Q: The target is a nucleotidyltransferase from Deinococcus, possibly a single domain of it: MTFPAQLPEAASAHPFPLVFATVSGAHLYGFPSPDSDWDLRGVHVLPLARVLGLDAGEETHSLTRDDGQVELDLVTHDVRKFTALLLKRNGYVLEQLLSPLVVQTTPAHAELVTLVPGTLTRHHAHHYLGFTRNQWALLEKEDKPRVKPLLYAFRTVLTGLHLLRTGEVEPNLEVLNAEARLPFLTDLIALKREGREGEPLPESPAVYRAEHLRLVRELEEAREASHLPNAVPEGVSRVVSDWVVRVRVAGGGTER

The starting minibinder is: SKVKEILTEFLETGVSEALKFYTPESLKIFKENPDYFVKNPPQARIVLKQMGLSEEEIEKAIKE

A: Every structure and binding outcome discussed here is a computational prediction, and none is a measurement.

Q: The binder's Phe30, in helix 3, rests against the target's Thr114. Does F30L reduce the predicted hold on the target?

A: No, the predicted hold is about the same, so the parent sequence, meaning the best design so far, stays. Leu30 still meets Thr114, which suggests this contact needs no aromatic ring. Elsewhere, the binder's Phe21 reaches target Ala108, its Tyr22 adds hydrogen bonds to Thr114 and the Ala110 backbone, and its Val47 leaves Thr114.

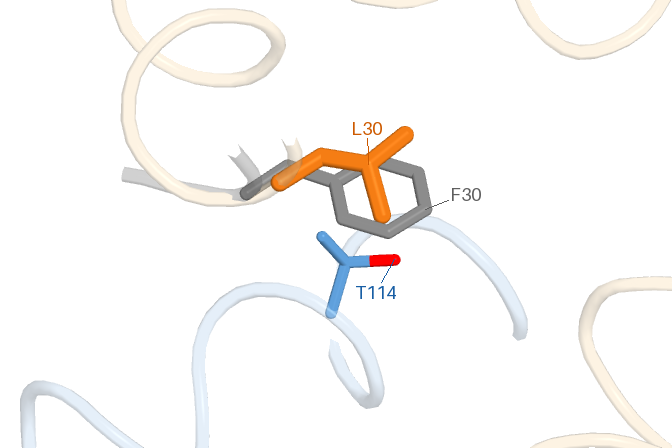
F30L beside target Thr114, with the old side chain in gray, the new one in orange and the target in blue. The close-ups each come from a single predicted structure, whose polar contacts are dashed; the text counts only contacts that most of the models share.

Q: Leu7, in the binder's helix 1, has no steady contact with the target. Should the L7F mutant bind worse than the parent sequence?

A: No, it is expected to bind about equally, and it is not adopted. Phe7 also stays off the target, probably why the extra bulk matters little, although binder Ser26 now packs against target Glu111.

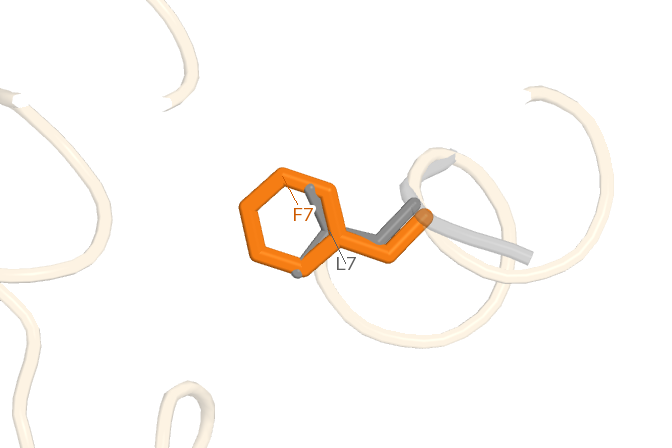
L7F, with no target residue near enough to draw.

Q: Binder Ile29, in helix 3, touches target Leu115, Val236 and Val239, while Asn33, in the following loop, touches target Pro117. In which direction do I29Y and N33H together push predicted binding?

A: Sharply downward, so the parent sequence stays. The mutant cannot be placed on the target with confidence. Tyrosine may be too large and polar for that hydrophobic patch, but its effect cannot be separated from the histidine's.

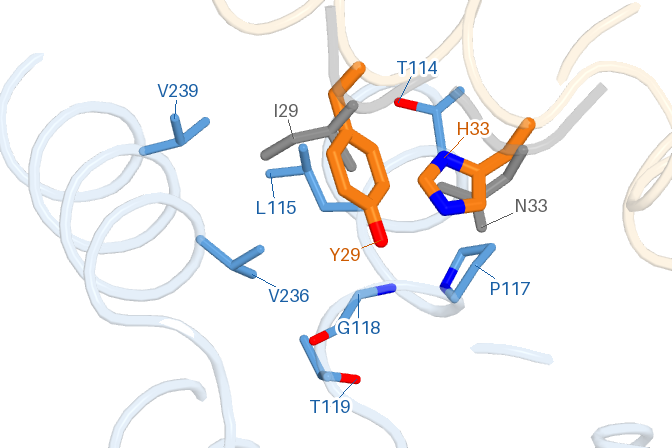
I29Y and N33H, with target residues including Leu115, Pro117, Val236 and Val239.

Q: In the binder's loop after helix 2, Tyr22 lies against target Glu111 and hydrogen-bonds to its backbone, and Thr23 touches target Arg246. Is the mutant with Y22F and T23S predicted to be worse at binding?

A: No, it is predicted to be better, and it becomes the parent sequence. Phe22 sits against target Ala110, Glu111 and Thr114, and Ser23 makes a backbone hydrogen bond with Glu111. Binder Phe21 gains target Ala108 and Glu111, binder Glu25 gains Val239, and binder Ile29 loses Val236. Shedding a hydroxyl and a methyl group may let the loop fit more closely, though neither replacement can be credited alone.

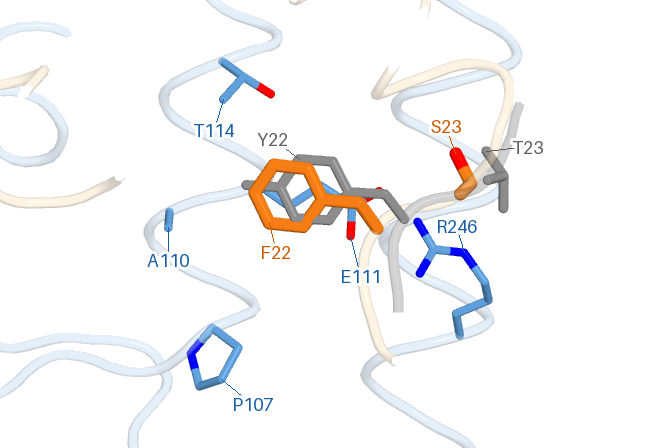
Y22F and T23S with target Pro107, Ala110, Glu111, Thr114 and Arg246.

Q: Val47, in the binder's helix 5, only grazes target Ala110 and Thr114. Does V47T loosen the modelled hold?

A: Yes, the modelled hold is greatly reduced, and Val47 stays. No reliable bound arrangement emerges. Such light contacts hardly explain this; perhaps threonine, though similar in shape, puts a hydroxyl in a nonpolar setting that the fold or interface depends on.

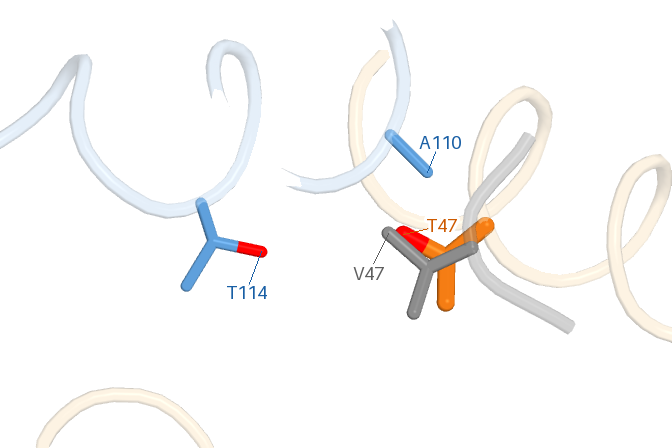
V47T beside target Ala110 and Thr114.

Q: The binder's loop residue Asn40 brushes target Glu168, and its Ile46, in helix 5, nestles among target Val102, His109, Ala110 and Val113. Should a mutant with N40K and I46Q bind worse than the parent sequence?

A: Yes, it is expected to bind far worse, and both replacements are dropped. Its position on the target becomes uncertain. A polar amide in the largely hydrophobic site of Ile46 is a plausible cause, but the lysine could contribute.

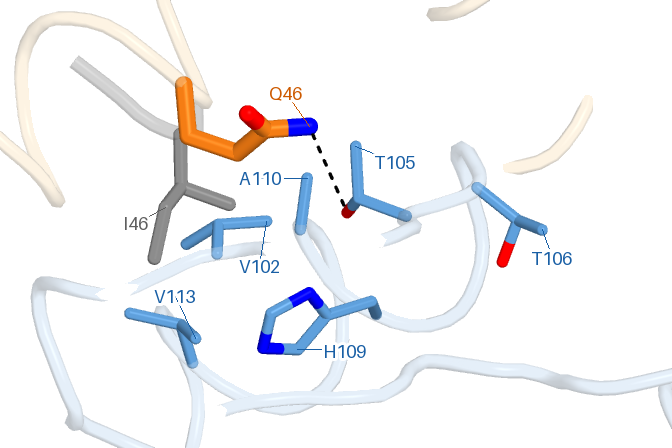
I46Q among target residues including Val102, His109, Ala110 and Val113.

Q: Binder Phe21, in helix 2, contacts target Pro107, Ala108, Glu111 and Val247, with a backbone hydrogen bond to Arg246. Which way does F21L move computed binding?

A: Steeply downward, so Phe21 stays. Leu21 keeps only Pro107, and the hydrogen bond disappears too. The broad ring seems to span neighboring target helices in a way the smaller leucine cannot, so being hydrophobic is apparently not enough here.

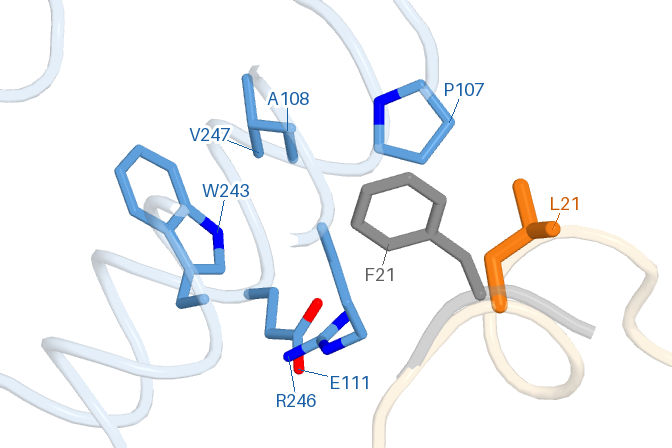
F21L with target Pro107, Ala108, Glu111, Trp243, Arg246 and Val247.

Q: The parent sequence now has Phe22 and Ser23, and its Phe30 still touches target Thr114. Is an F30L mutant of this sequence worse in predicted binding?

A: No, it is predicted to bind better, and Leu30 is carried forward. It keeps the Thr114 contact, while binder Phe22 loses Thr114 and binder Ile29 loses target Leu115 and Val239. Those losses do not explain a gain. Since the same replacement is neutral in the starting design, its value seems to depend on the altered loop.

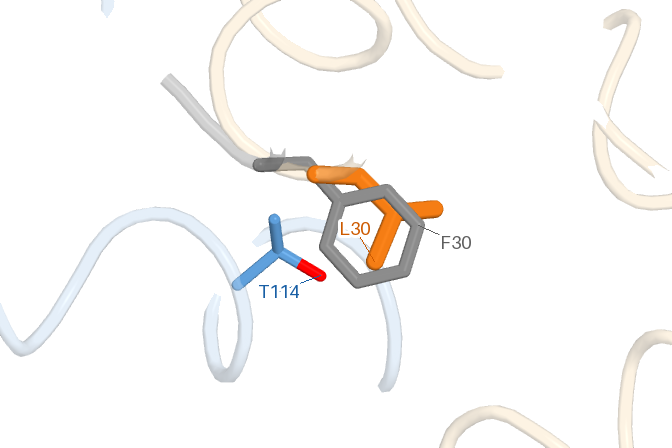
F30L next to target Thr114.

Q: Pro24, at the start of the binder's helix 3, makes no lasting target contact. Does P24D weaken the predicted hold?

A: No, the predicted hold becomes firmer, and this mutant is the new parent sequence. Asp24 makes no lasting contact either, but binder Phe21 now packs against target Arg246. Aspartate often suits the first turn of a helix, so it may help indirectly by positioning the adjoining loop.

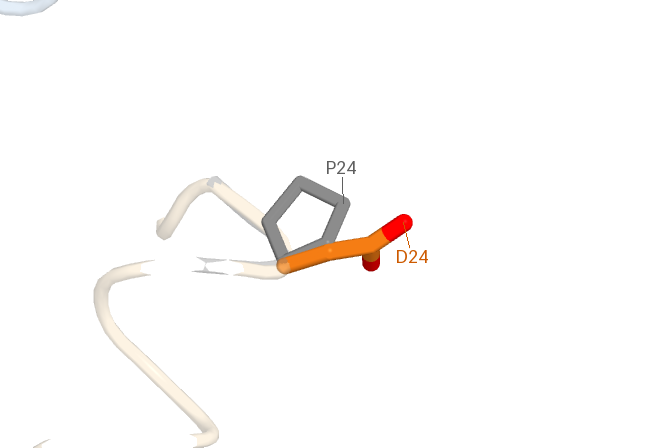
P24D, with no target residue within drawing range.

Q: Binder Glu32, in helix 3, and Met51, in helix 5, both lack steady target contacts. Should E32L with M51F bind worse than the parent sequence?

A: Yes, far worse in the prediction, so neither is kept. The new side chains also stay off the target. Binder Phe21 trades its packing against target Arg246 for Glu111, and binder Ser23 gains a hydrogen bond to Glu111. These small changes leave the size of the drop unexplained; the binder's own fold may be disturbed.

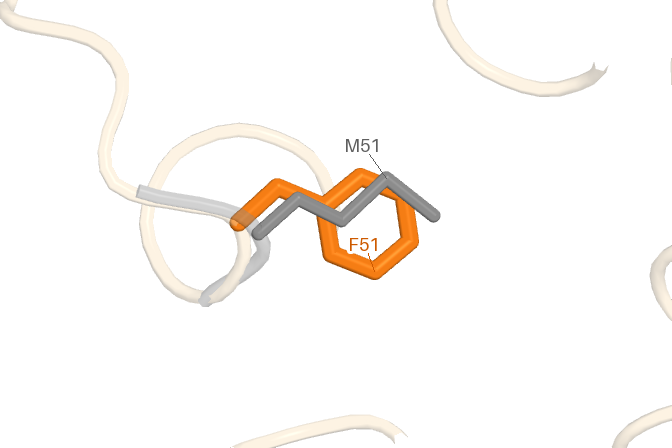
M51F, with no target residue close enough to show.

Q: Binder Phe22 touches target Ala110 and Glu111, and binder Leu30 touches Thr114. In which direction do F22Y and L30F, restoring the starting residues, push modelled binding?

A: Far downward, and the parent sequence stands. Tyr22 hydrogen-bonds to the Ala110 and Glu111 backbones and lies against Glu111 and Thr114, while Phe30 keeps Thr114. Binder Ile29 regains target Leu115 and Val239, and binder Phe21 shifts its packing from Arg246 to Glu111, but the binder's Ala18 and Lys49 lose Pro107 and Thr105, respectively. The larger side chains may together seat the binder less well, despite the added hydrogen bonds.

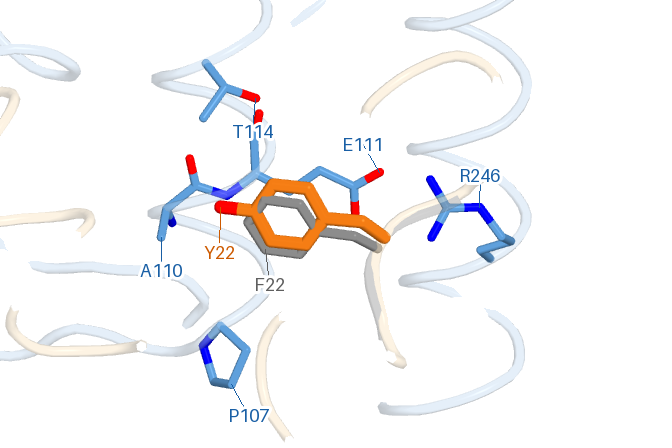
F22Y with target Pro107, Ala110, Glu111, Thr114 and Arg246.

Q: Binder Ile46 still sits among target Val102, His109, Ala110 and Val113. Is the I46L mutant computed to be worse at binding?

A: Yes, it is computed to be worse, so Ile46 remains. Leu46 misses Val102 but keeps the others. The binder also loses contacts with target Pro107, Glu168 and Thr106, though its Ser23 gains a hydrogen bond to Glu111 and its Ile29 reaches Thr114. Leucine matches isoleucine in size, so where the side chain branches probably matters.

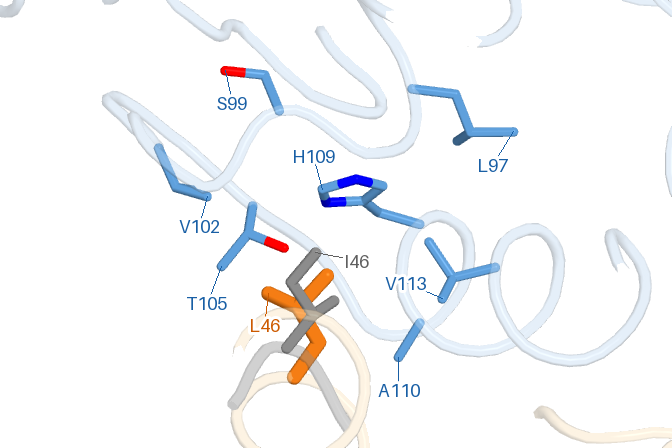
I46L with target residues including Val102, His109, Ala110 and Val113.

Q: The ring of binder Phe22 lies on target Ala110 and Glu111. Does F22S reduce the expected hold?

A: Yes, the expected hold is much weaker, and Phe22 is retained. Ser22 only skims target Glu111 and Arg246, and the binder shifts. Its Phe21 loses Val247 and the hydrogen bond to Arg246, and its Ala18 loses Pro107, while its Glu25 finds target Gly235 and its Ile29 finds Leu115 and Pro117. The ring likely holds the loop in place on the target helix.

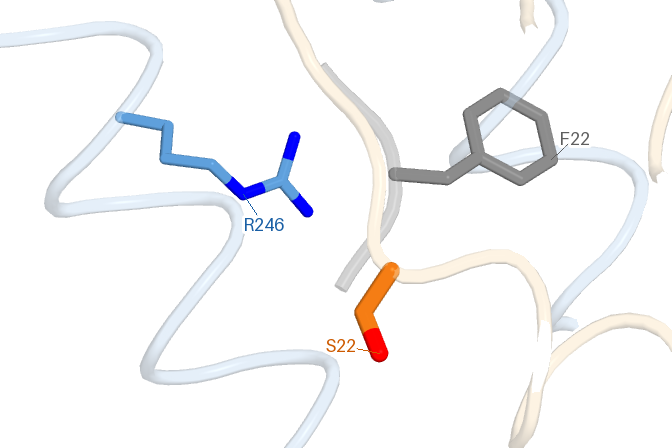
F22S near target Arg246, with the old binder laid onto the new pose.

Q: Binder Ser23, in the same loop, makes a backbone hydrogen bond with target Glu111. Should S23R bind worse than the parent sequence?

A: Yes, it is predicted to bind far worse, and Ser23 stays. The mutant has no dependable placement on the target. Arginine could in principle pair with Glu111, but it may crowd a spot that accepts serine or threonine, or be repelled by target Arg246.

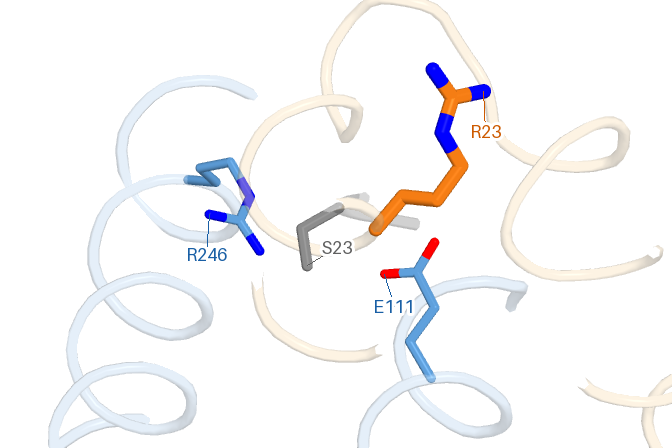
S23R with target Glu111 and Arg246.

Q: Val15, in the loop after the binder's helix 1, has no persistent target contact. Which way does V15K push predicted binding?

A: Upward, and Lys15 joins the parent sequence. It has no persistent contact either, and the rest of the interface is unchanged, so the contacts offer no explanation. Lysine may simply suit a loop facing water better than valine does.

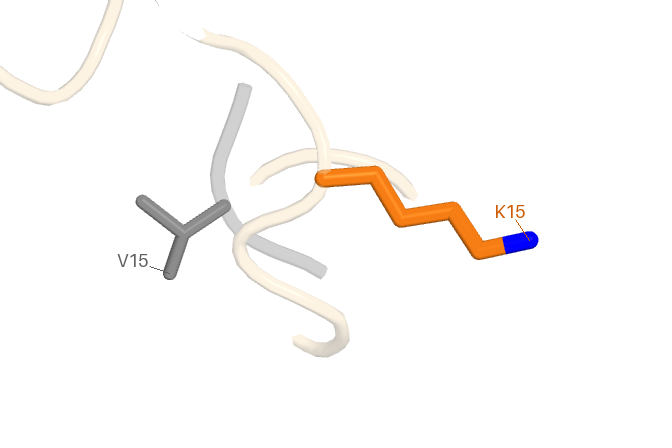
V15K, with no target residue near enough to appear.

Q: Lys28, in the binder's helix 3, does not steadily touch the target. Is the K28E mutant worse in modelled binding?

A: No, it is modelled as roughly equivalent, and the parent sequence is unchanged. Glu28 also stays clear of the target, which probably explains why reversing the charge matters so little.

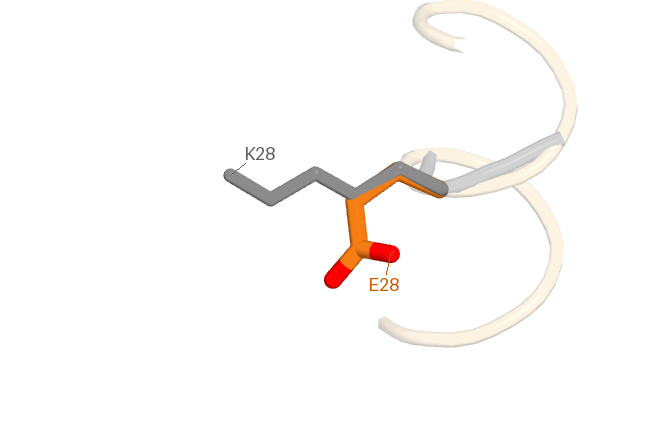
K28E, with no target residue close enough to draw.

Q: Its neighbor in that helix, Leu27, likewise has no stable target contact. Does L27K reduce the computed hold?

A: No, the computed hold is essentially unaffected, and Leu27 stays. Lys27 finds no partner on the target, though binder Phe21 picks up target Glu111. The position seems to accept either a nonpolar or a charged side chain.

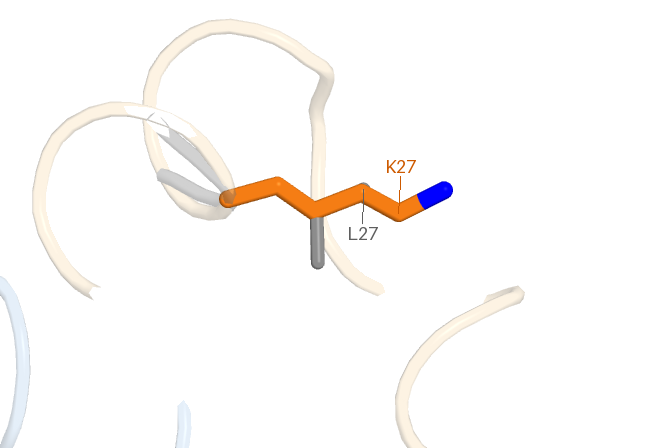
L27K, with no target residue in drawing range.

Q: Binder Val38, in helix 4, has no steady target contact, while binder Pro42, in helix 5, rests on target Pro100. Should V38A with P42A bind worse than the parent sequence?

A: Yes, it is expected to bind worse, and neither is kept. Ala38 stays off the target, Ala42 still meets Pro100, and binder Ile29 gains target Thr114, so the contacts do not account for it. Losing valine's internal packing or proline's rigidity might be responsible.

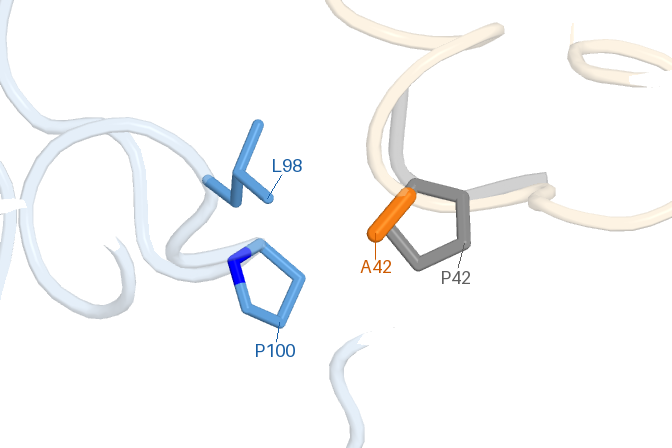
P42A beside target Leu98 and Pro100.

Q: Which design comes out best overall?

A: The one carrying V15K, Y22F, T23S, P24D and F30L. It is predicted to bind far better than the starting design, and its interface is modelled with confidence.

Its sequence is: SKVKEILTEFLETGKSEALKFFSDESLKILKENPDYFVKNPPQARIVLKQMGLSEEEIEKAIKE

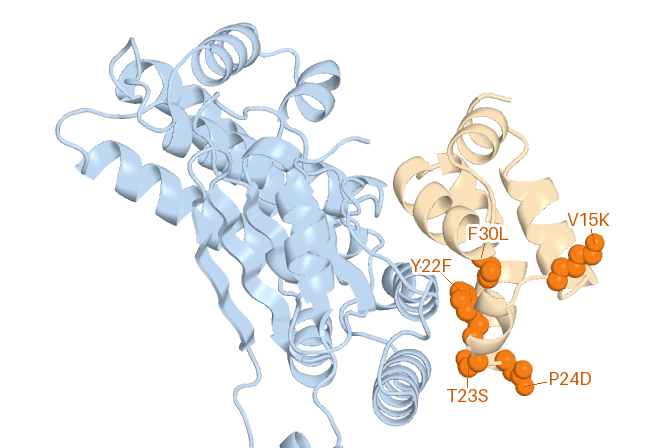
The whole final complex, with the target in pale blue, the binder in pale orange and side chains that differ from the start as orange spheres.

Q: What does this target want from a binder?

A: The predictions favor closely fitted nonpolar side chains along the target helix from Pro107 to Thr114. On the binder, that means Phe21 reaching from target Pro107 and Ala108 to Val247, Phe22 lying on Ala110 and Glu111, and the branched Ile46 fitting among Val102, His109, Ala110 and Val113. Once the binder has Phe22 and Ser23, leucine at position 30 is favored against target Thr114.

Hydrogen bonds surround this core in the model. The binder's Phe21 backbone bonds to target Arg246, its Ser23 and Ser26 to Glu111, and its Gln43 to the Leu98 backbone. Off the interface, the predictions favor Lys15 and Asp24 and tolerate the charge changes tried at binder positions 27 and 28.

They disfavor smaller side chains in place of the rings at 21 and 22, arginine at 23, threonine at 47 and even leucine at 46. The paired replacements I29Y with N33H, N40K with I46Q, E32L with M51F, F22Y with L30F, and V38A with P42A also lower predicted binding and are best avoided, though no single member can be blamed.